Binding a Flammeovirga MoaD/ThiS family protein with a nanobody

The binder covers a surface of strands and loops, where a hydrophobic patch lies beside charged side chains and exposed backbone. The target is a MoaD/ThiS family protein, or one domain of it, from an unclassified Flammeovirga.

Target sequence: MKILLFGITKDIIGSSTLDFSIDQTDLTSESLLGILKEKYPELSKLRSIALAVNGEHANGTEVISDRDEVALIPPMSGG

Starting nanobody: QVQLQESGGGLVQAGGSLRLSCAASGTTSDIYSMGWYRQAPGKEREFVATILLLGTTRYADSVKGRFTISRDNAKNTVYLQMNSLKPEDTAVYYCAVKTAGGGDYLYWGQGTQVTVSS

The two are predicted to dock like this:
């Protein structure tokens, strides 16, 4: 699957998309975000970072499939 | 900053068709979702359709099978093909764009009037 990248996450990862292979049964959005933070530790330095699954912010319990449109949402710009 | 310009609204007879367009300009590199909402007089703005960057779509039940959303990512333009129009589709139609570059920002167009006469 492709994970869509926006804003500073493009700079951290070095592209506008990230290819990800789902090898796990019942991969959750929480687990996916954890895997991404482990592989790309700079993501853990962001004040907040979230996944969107099919256009909606994930709460961590969503099961991800190859058919889902997944995006990595960087933190809001400071006000 | 994203600016939105809708076009294609107008007056049409029931059973007819219209095609709405909305062009996004400005800082468009982080546009994630594009869509349409509508607001009839005296009613709240309601969701019509949305399309995501890779083409995933969602429709309100009231328009499924009659309306089709599409987008051209090269032109940063979203379209709404409205077929089998009914008087209850009469509303101001607003383009909406969600960006994801610095968190979620939602931008609105000024709206285009669609009037369906019986």
């Amino acid at each position: 699957m492709k994970i869509l990248l926006f804003g500073i996450t493009k700079d951290i990862i070095g592209s506008s998309t990230l290819d990800f292979s789902i090898d796990q049964t019942d991969l959750t959005s929480e687990s996916l975000l954890g895997i991404l933070k482990e592989k790309y530790p700079e993501l853990s330095k962001l004040r907040s970072i979230a996944l969107a699954v099919n256009g909606e912010h994930a709460n961590g319990t969503e099961v991800i499939s190859d058919r889902d449109e997944v995006a990595l949402i960087p933190p809001m710009s400071g006000g | 900053q994203v600016q939105l310009q809708e076009s294609g609204g107008g007056l049409v007879q029931a059973g007819g068709s219209l095609r709405l367009s909305c062009a996004a300009s400005g800082t468009t590199s982080d546009i994630y979702s594009m869509g349409w909402y509508r607001q009839a007089p005296g009613k709240e703005r309601e969701f019509v359709a949305t399309i995501l960057l890779l083409g995933t779509t969602r429709y309100a039940d009231s328009v499924k099978g009659r309306f089709t959303i599409s987008r051209d990512n090269a032109k940063n333009t979203v379209y709404l093909q409205m077929n089998s129009l009914k008087p209850e589709d009469t509303a101001v139609y607003y383009c909406a764009v969600k960006t994801a570059g610095g968190g979620d920002y939602l931008y609105w167009g000024q709206g285009t009037q669609v009037t369906v006469s019986s």

All structures are predictions, and every outcome is inferred from them without measurement. Numbering is sequential along each chain, not by an antibody scheme, and residues belong to the binder unless marked as the target's. Each design is compared with the parent sequence, the best so far, which changes only where stated.

Design 1. In binding loop CDR2, L54 contacts target L4 and E69, while binder G55 grazes that glutamate. Do L54H and G55H help or hurt binding?

Result: They hurt predicted binding greatly. No reliable pose emerges, so contacts cannot explain why.

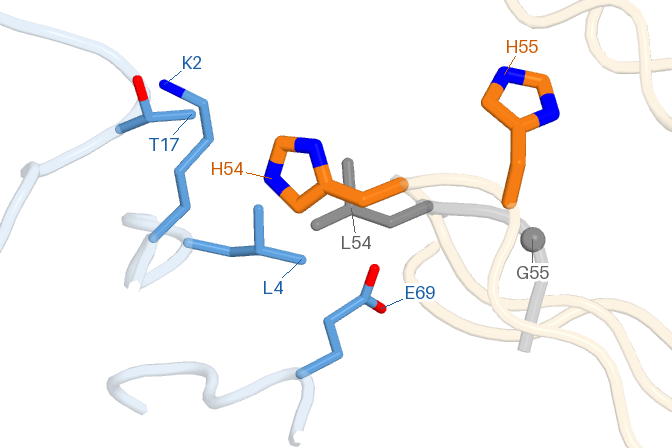
L54H and G55H, with old side chains gray, new ones orange, and target residues including L4 and E69 blue. Throughout, dashed lines are the polar contacts of just the one model drawn; the text follows the consensus of the predictions, so the two can differ.

Design 2. In CDR1, D30 touches target F6, hydrogen-bonds to target G7 and forms a salt bridge with target K10. Y32 covers target L4, F6, G55 and A71. How would binding shift with D30S and Y32F?

Result: It is predicted to weaken. The pose is uncertain, but removing the charge that pairs with target K10 may contribute.

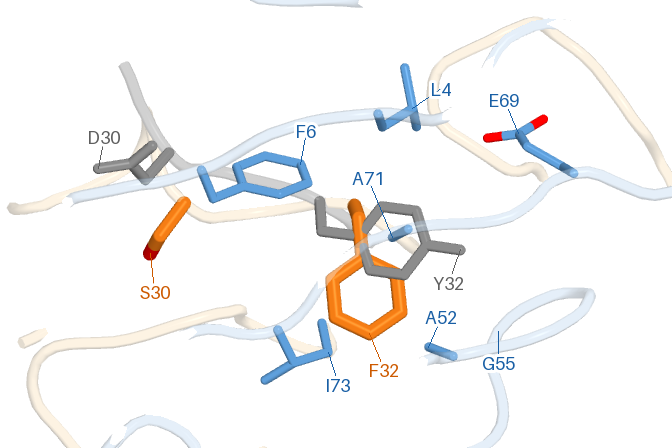
Y32F and D30S with target L4, F6, G55 and A71.

Design 3. Binder G55 grazes target E69, and D104 in CDR3 hydrogen-bonds to target H57. Do G55H and D104L make the binder stickier?

Result: Yes, stickier by prediction, and this becomes the parent sequence. H55 makes little contact, while L104 rests against target E56 and H57. Y32 and K98 gain hydrogen bonds to the backbone of target E69 and G55, respectively. Removing an acid beside target E56 may relieve repulsion, though neither replacement is tested alone.

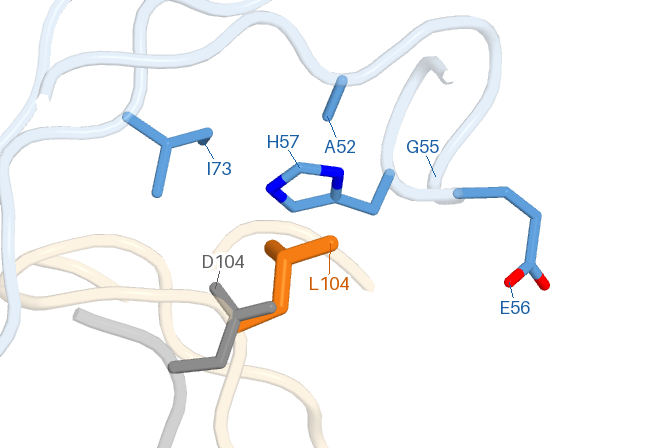
D104L with target E56, H57 and I73.

Design 4. In CDR2, L52 contacts target N54, G55 and E69, and L53 lies against target L4 and F6. Is the L52A, L53T variant likely to gain or lose affinity?

Result: A large loss is predicted. A52 scarcely reaches the target, and T53 loses target F6. The shorter side chains probably bury less hydrophobic surface.

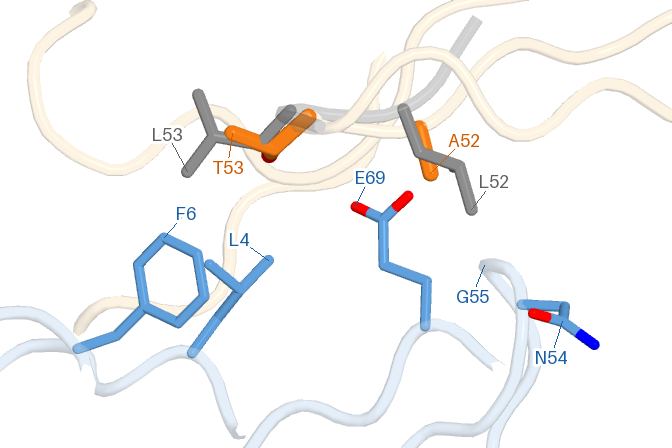
L52A and L53T with target L4, F6, N54 and E69.

Design 5. L52 meets target N54, G55 and E69, and A100 in CDR3 touches target F6. Do L52T and A100F help or hurt?

Result: They hurt modelled binding badly. The binder cannot be placed with confidence, leaving the cause open.

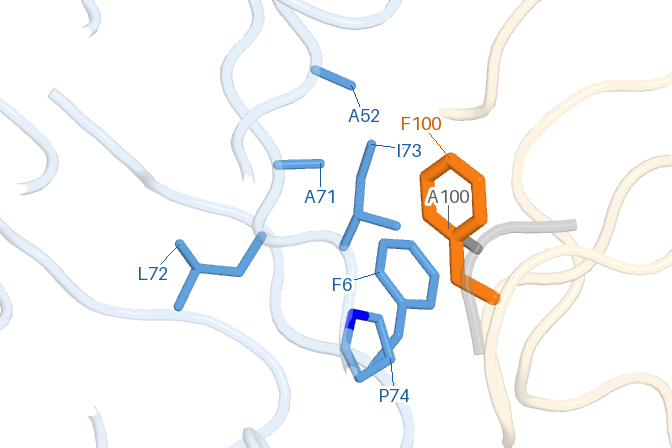
A100F with target F6, I73 and P74.

Design 6. L54 rests on target L4 and E69, while G101 in CDR3 skims target F6, G7 and P74. How would binding shift with L54Y and G101L?

Result: It is expected to weaken sharply. There is no dependable pose, but this and design 1 suggest that position 54 may prefer leucine to a ring.

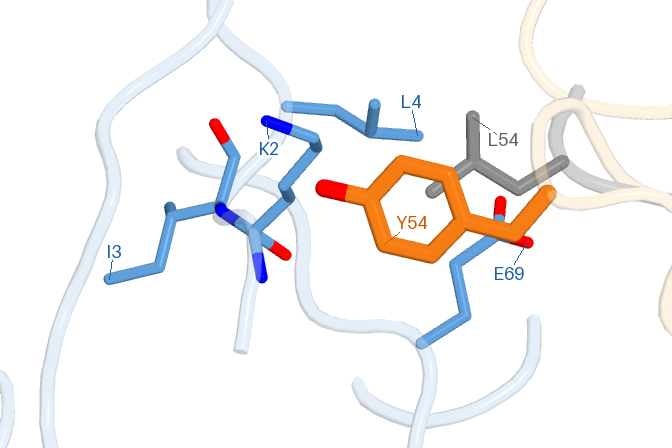
L54Y with target K2, L4 and E69.

Design 7. G102 brushes target P74, P75 and M76, and L104 contacts target E56 and H57. Do G102D and L104G make the binder stickier?

Result: No, far less sticky in the model. D102 reaches target M76, but G104 has no stable contact and D30 loses its partners. Removing leucine may loosen the wider interface.

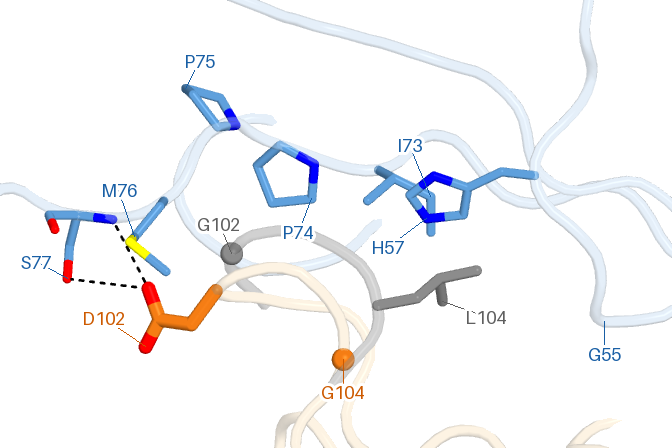
G102D and L104G with target H57, P74 and M76.

Design 8. L52 touches target N54, G55 and E69, and T56 in CDR2 hydrogen-bonds to that glutamate. Is the L52H, T56L variant likely to gain or lose affinity?

Result: A loss is predicted. H52 hydrogen-bonds to target E69 and L56 touches it, but the backbones of L53 and L54 lose their bonds to it. The original network probably holds the glutamate better.

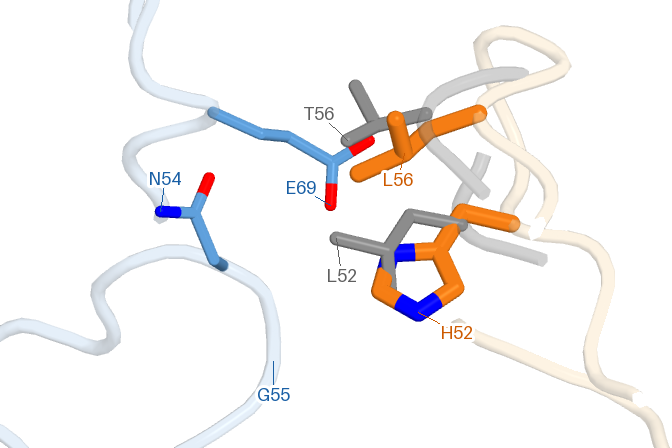
L52H and T56L with target N54, G55 and E69.

Design 9. L52 lies against target N54, G55 and E69, while G101 grazes target F6, G7 and P74. Do L52N and G101I help or hurt?

Result: They hurt predicted binding. N52 hydrogen-bonds to target E69, and I101 contacts target F6, P74 and M76. However, L53 loses target L4 and its backbone bond to target E69, which may outweigh the gains.

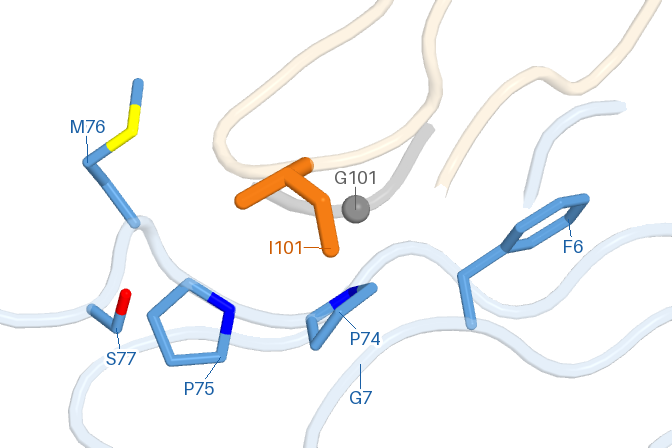
G101I with target F6, P74 and M76.

Design 10. L52 contacts target N54, G55 and E69, and A100 sits on target F6. How would binding shift with L52M and A100P?

Result: It is predicted to weaken greatly. M52 keeps leucine's partners and P100 adds target I73, but the backbone bond to target P74 moves from G103 to G102, and D30 loses target G7. Rigid proline may reshape CDR3.

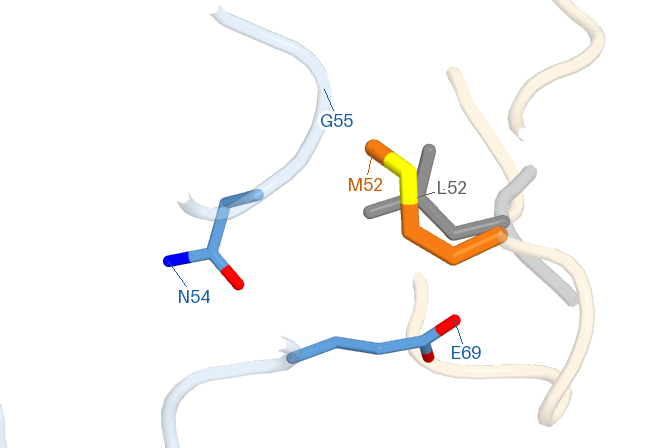
L52M with target N54, G55 and E69.

Design 11. Y32 spans target L4, F6, G55, E69 and A71, and L104 meets target E56 and H57. Do Y32V and L104H make the binder stickier?

Result: No, much less sticky by prediction. No trustworthy pose appears, though valine is plausibly too small to cover the ring's patch.

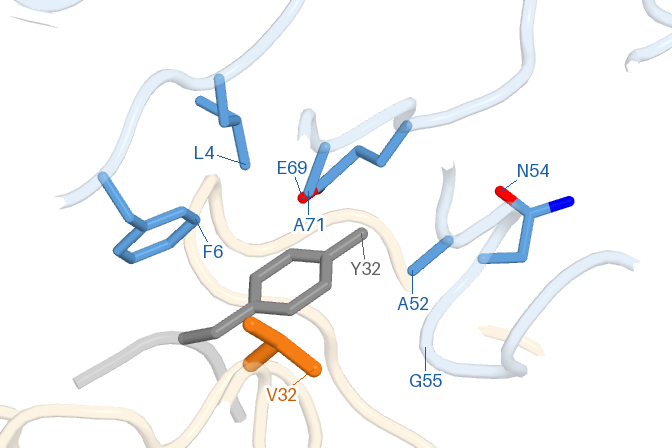
Y32V with target L4, F6 and A71.

Design 12. L52 touches target N54, G55 and E69, and G103 shares a backbone hydrogen bond with target P74. Is the L52S, G103F variant likely to gain or lose affinity?

Result: A large loss is expected. With the pose unresolved, lost leucine packing and crowding at position 103 are both possible causes.

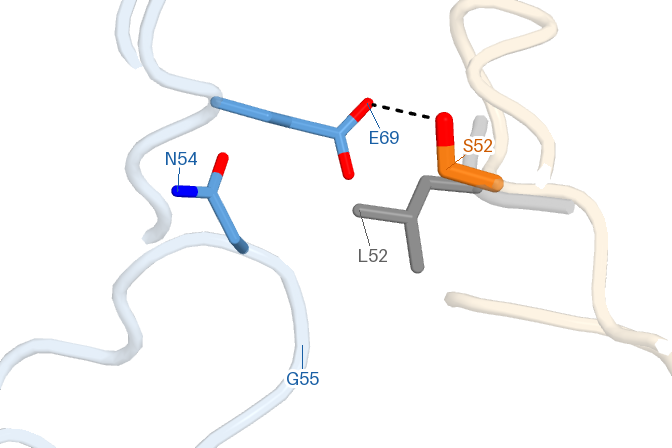
L52S with target N54, G55 and E69.

Design 13. S29 in CDR1 has no lasting contact, and G101 skims target F6, G7 and P74. Do S29F and G101M help or hurt?

Result: They hurt computed binding. F29 stays unengaged and M101 presses on target G7 and P74, while D30 and G103 lose their hydrogen bonds to those residues. The added bulk may displace these bonds.

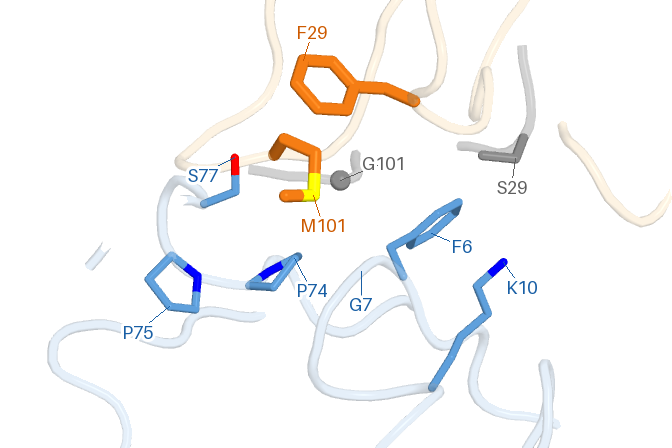
G101M and S29F with target G7, K10 and P74.

Design 14. G101 brushes target F6, G7 and P74, and L104 rests on target E56 and H57. How would binding shift with G101F and L104N?

Result: It is modelled to weaken sharply. F101 finds target M76, N104 only grazes target H57, and D30 loses target F6 and K10. Changes in CDR3 seem to unsettle CDR1.

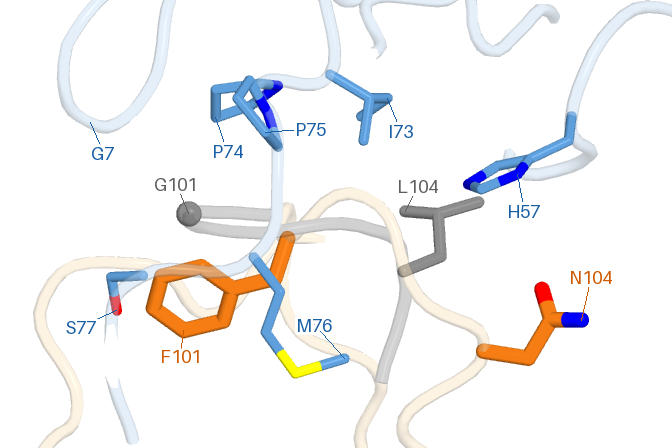
G101F and L104N with target H57, P74 and M76.

Design 15. Y32 covers target L4, F6, G55, E69 and A71, and A100 touches target F6. Do Y32L and A100D make the binder stickier?

Result: No, far less sticky by prediction. No reliable pose shows why, but losing a ring and placing a charge beside hydrophobic target F6 could both be costly.

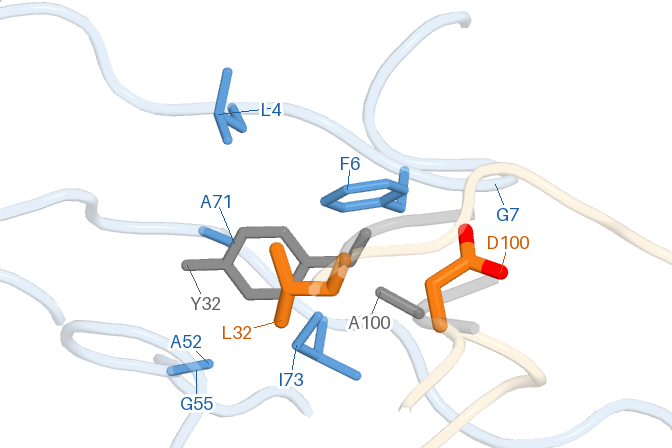
Y32L and A100D with target L4, F6 and I73.

Design 16. Y32 covers the patch around target F6 and hydrogen-bonds to the backbone of target G55 and E69. Y105 in CDR3 grazes target M76. Is the Y32F, Y105I variant likely to gain or lose affinity?

Result: A gain is predicted, and this becomes the parent sequence. F32 keeps the ring's packing, I105 remains peripheral, and the backbones of H55 and T56 gain hydrogen bonds to target E69. Neither replacement earns sole credit, but the hydroxyl appears dispensable here, casting suspicion on D30S in design 2.

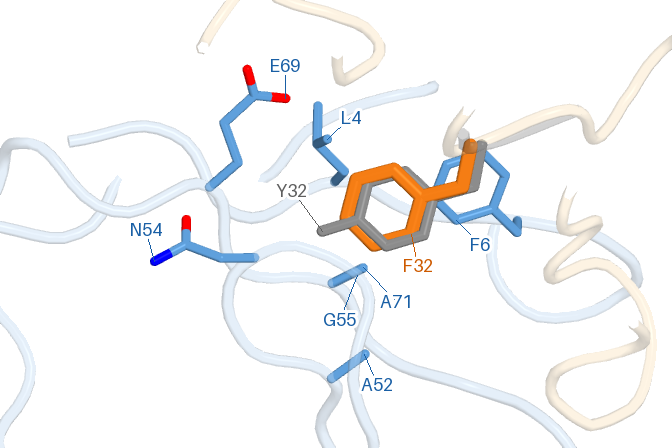
Y32F with target L4, F6, E69 and A71.

Design 17. T56 hydrogen-bonds to target E69 through backbone and side chain, and L104 contacts target E56, H57 and I73. Do T56K and L104S help or hurt?

Result: They hurt predicted binding greatly. K56 meets target N54 instead, S104 keeps only target H57, and F32 loses much of its packing. Weakening two anchors probably shifts the binder.

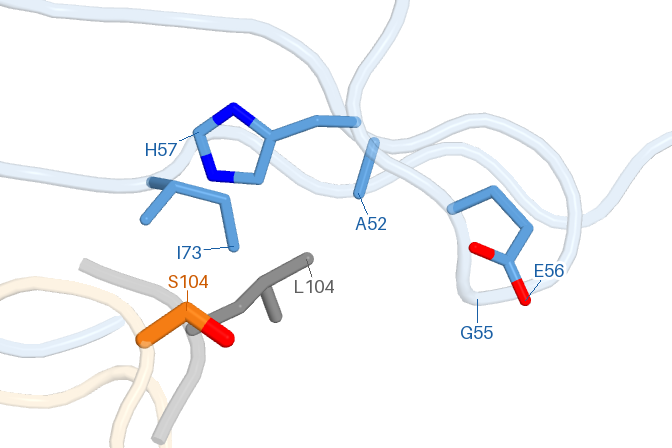
L104S with target E56, H57 and I73.

Design 18. G101 skims target F6, G7, I8 and P74, and L104 lies against target E56, H57 and I73. How would binding shift with G101F and L104D?

Result: It is expected to weaken greatly. F101 contacts target F6, P74 and M76, but D104 sits near negatively charged target E56, and D30 loses its partners. Repulsion and crowding may both contribute.

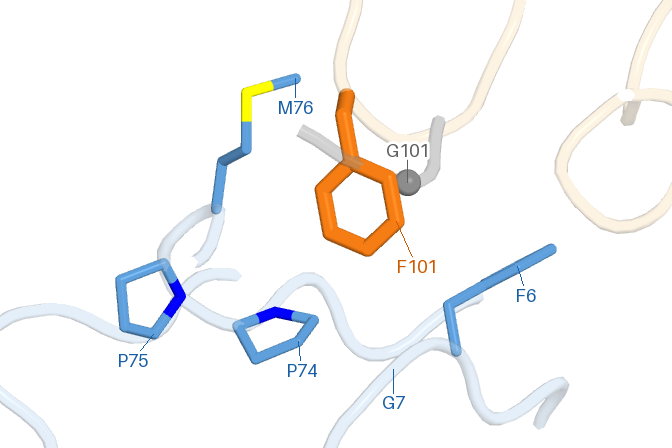
G101F with target F6, P74 and M76, the old binder overlaid on the new pose.

The best overall is design 16, which carries Y32F, G55H, D104L and Y105I. It is predicted to bind far better than the starting nanobody, with moderate confidence in its modelled interface.

Final sequence: QVQLQESGGGLVQAGGSLRLSCAASGTTSDIFSMGWYRQAPGKEREFVATILLLHTTRYADSVKGRFTISRDNAKNTVYLQMNSLKPEDTAVYYCAVKTAGGGLILYWGQGTQVTVSS

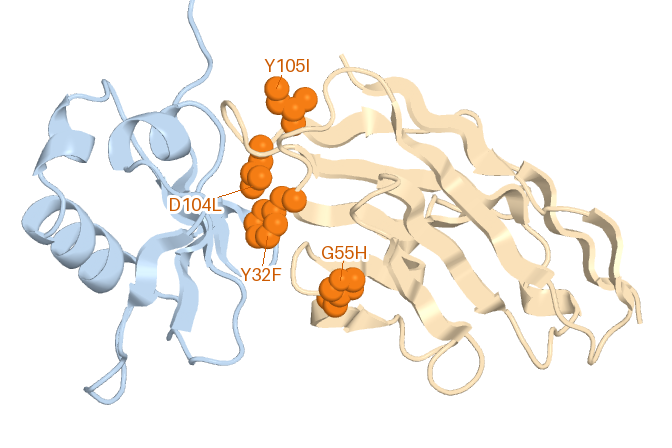
The final complex, with the target pale blue, the binder pale orange and side chains that differ from the start as orange spheres.

Because replacements come in pairs, preferences at single positions remain inferences. The predictions favor hydrophobic cover around target L4 and F6: an aromatic ring at 32, leucines at 53 and 54, and a small alanine at 100. They also favor leucine at 52, beside target N54, and at 104, against target E56, H57 and I73.

Around this packing, the favored polar contacts are D30 with target G7 and K10, K98 with target G55 and E56, and T56 and the CDR2 backbone with target E69. Glycines at 101 to 103 appear to preserve the bond from G103 to target P74. The predictions argue against bulk in that glycine stretch, small or polar residues at 104, and new contacts gained at the expense of backbone hydrogen bonds to the side chain of target E69.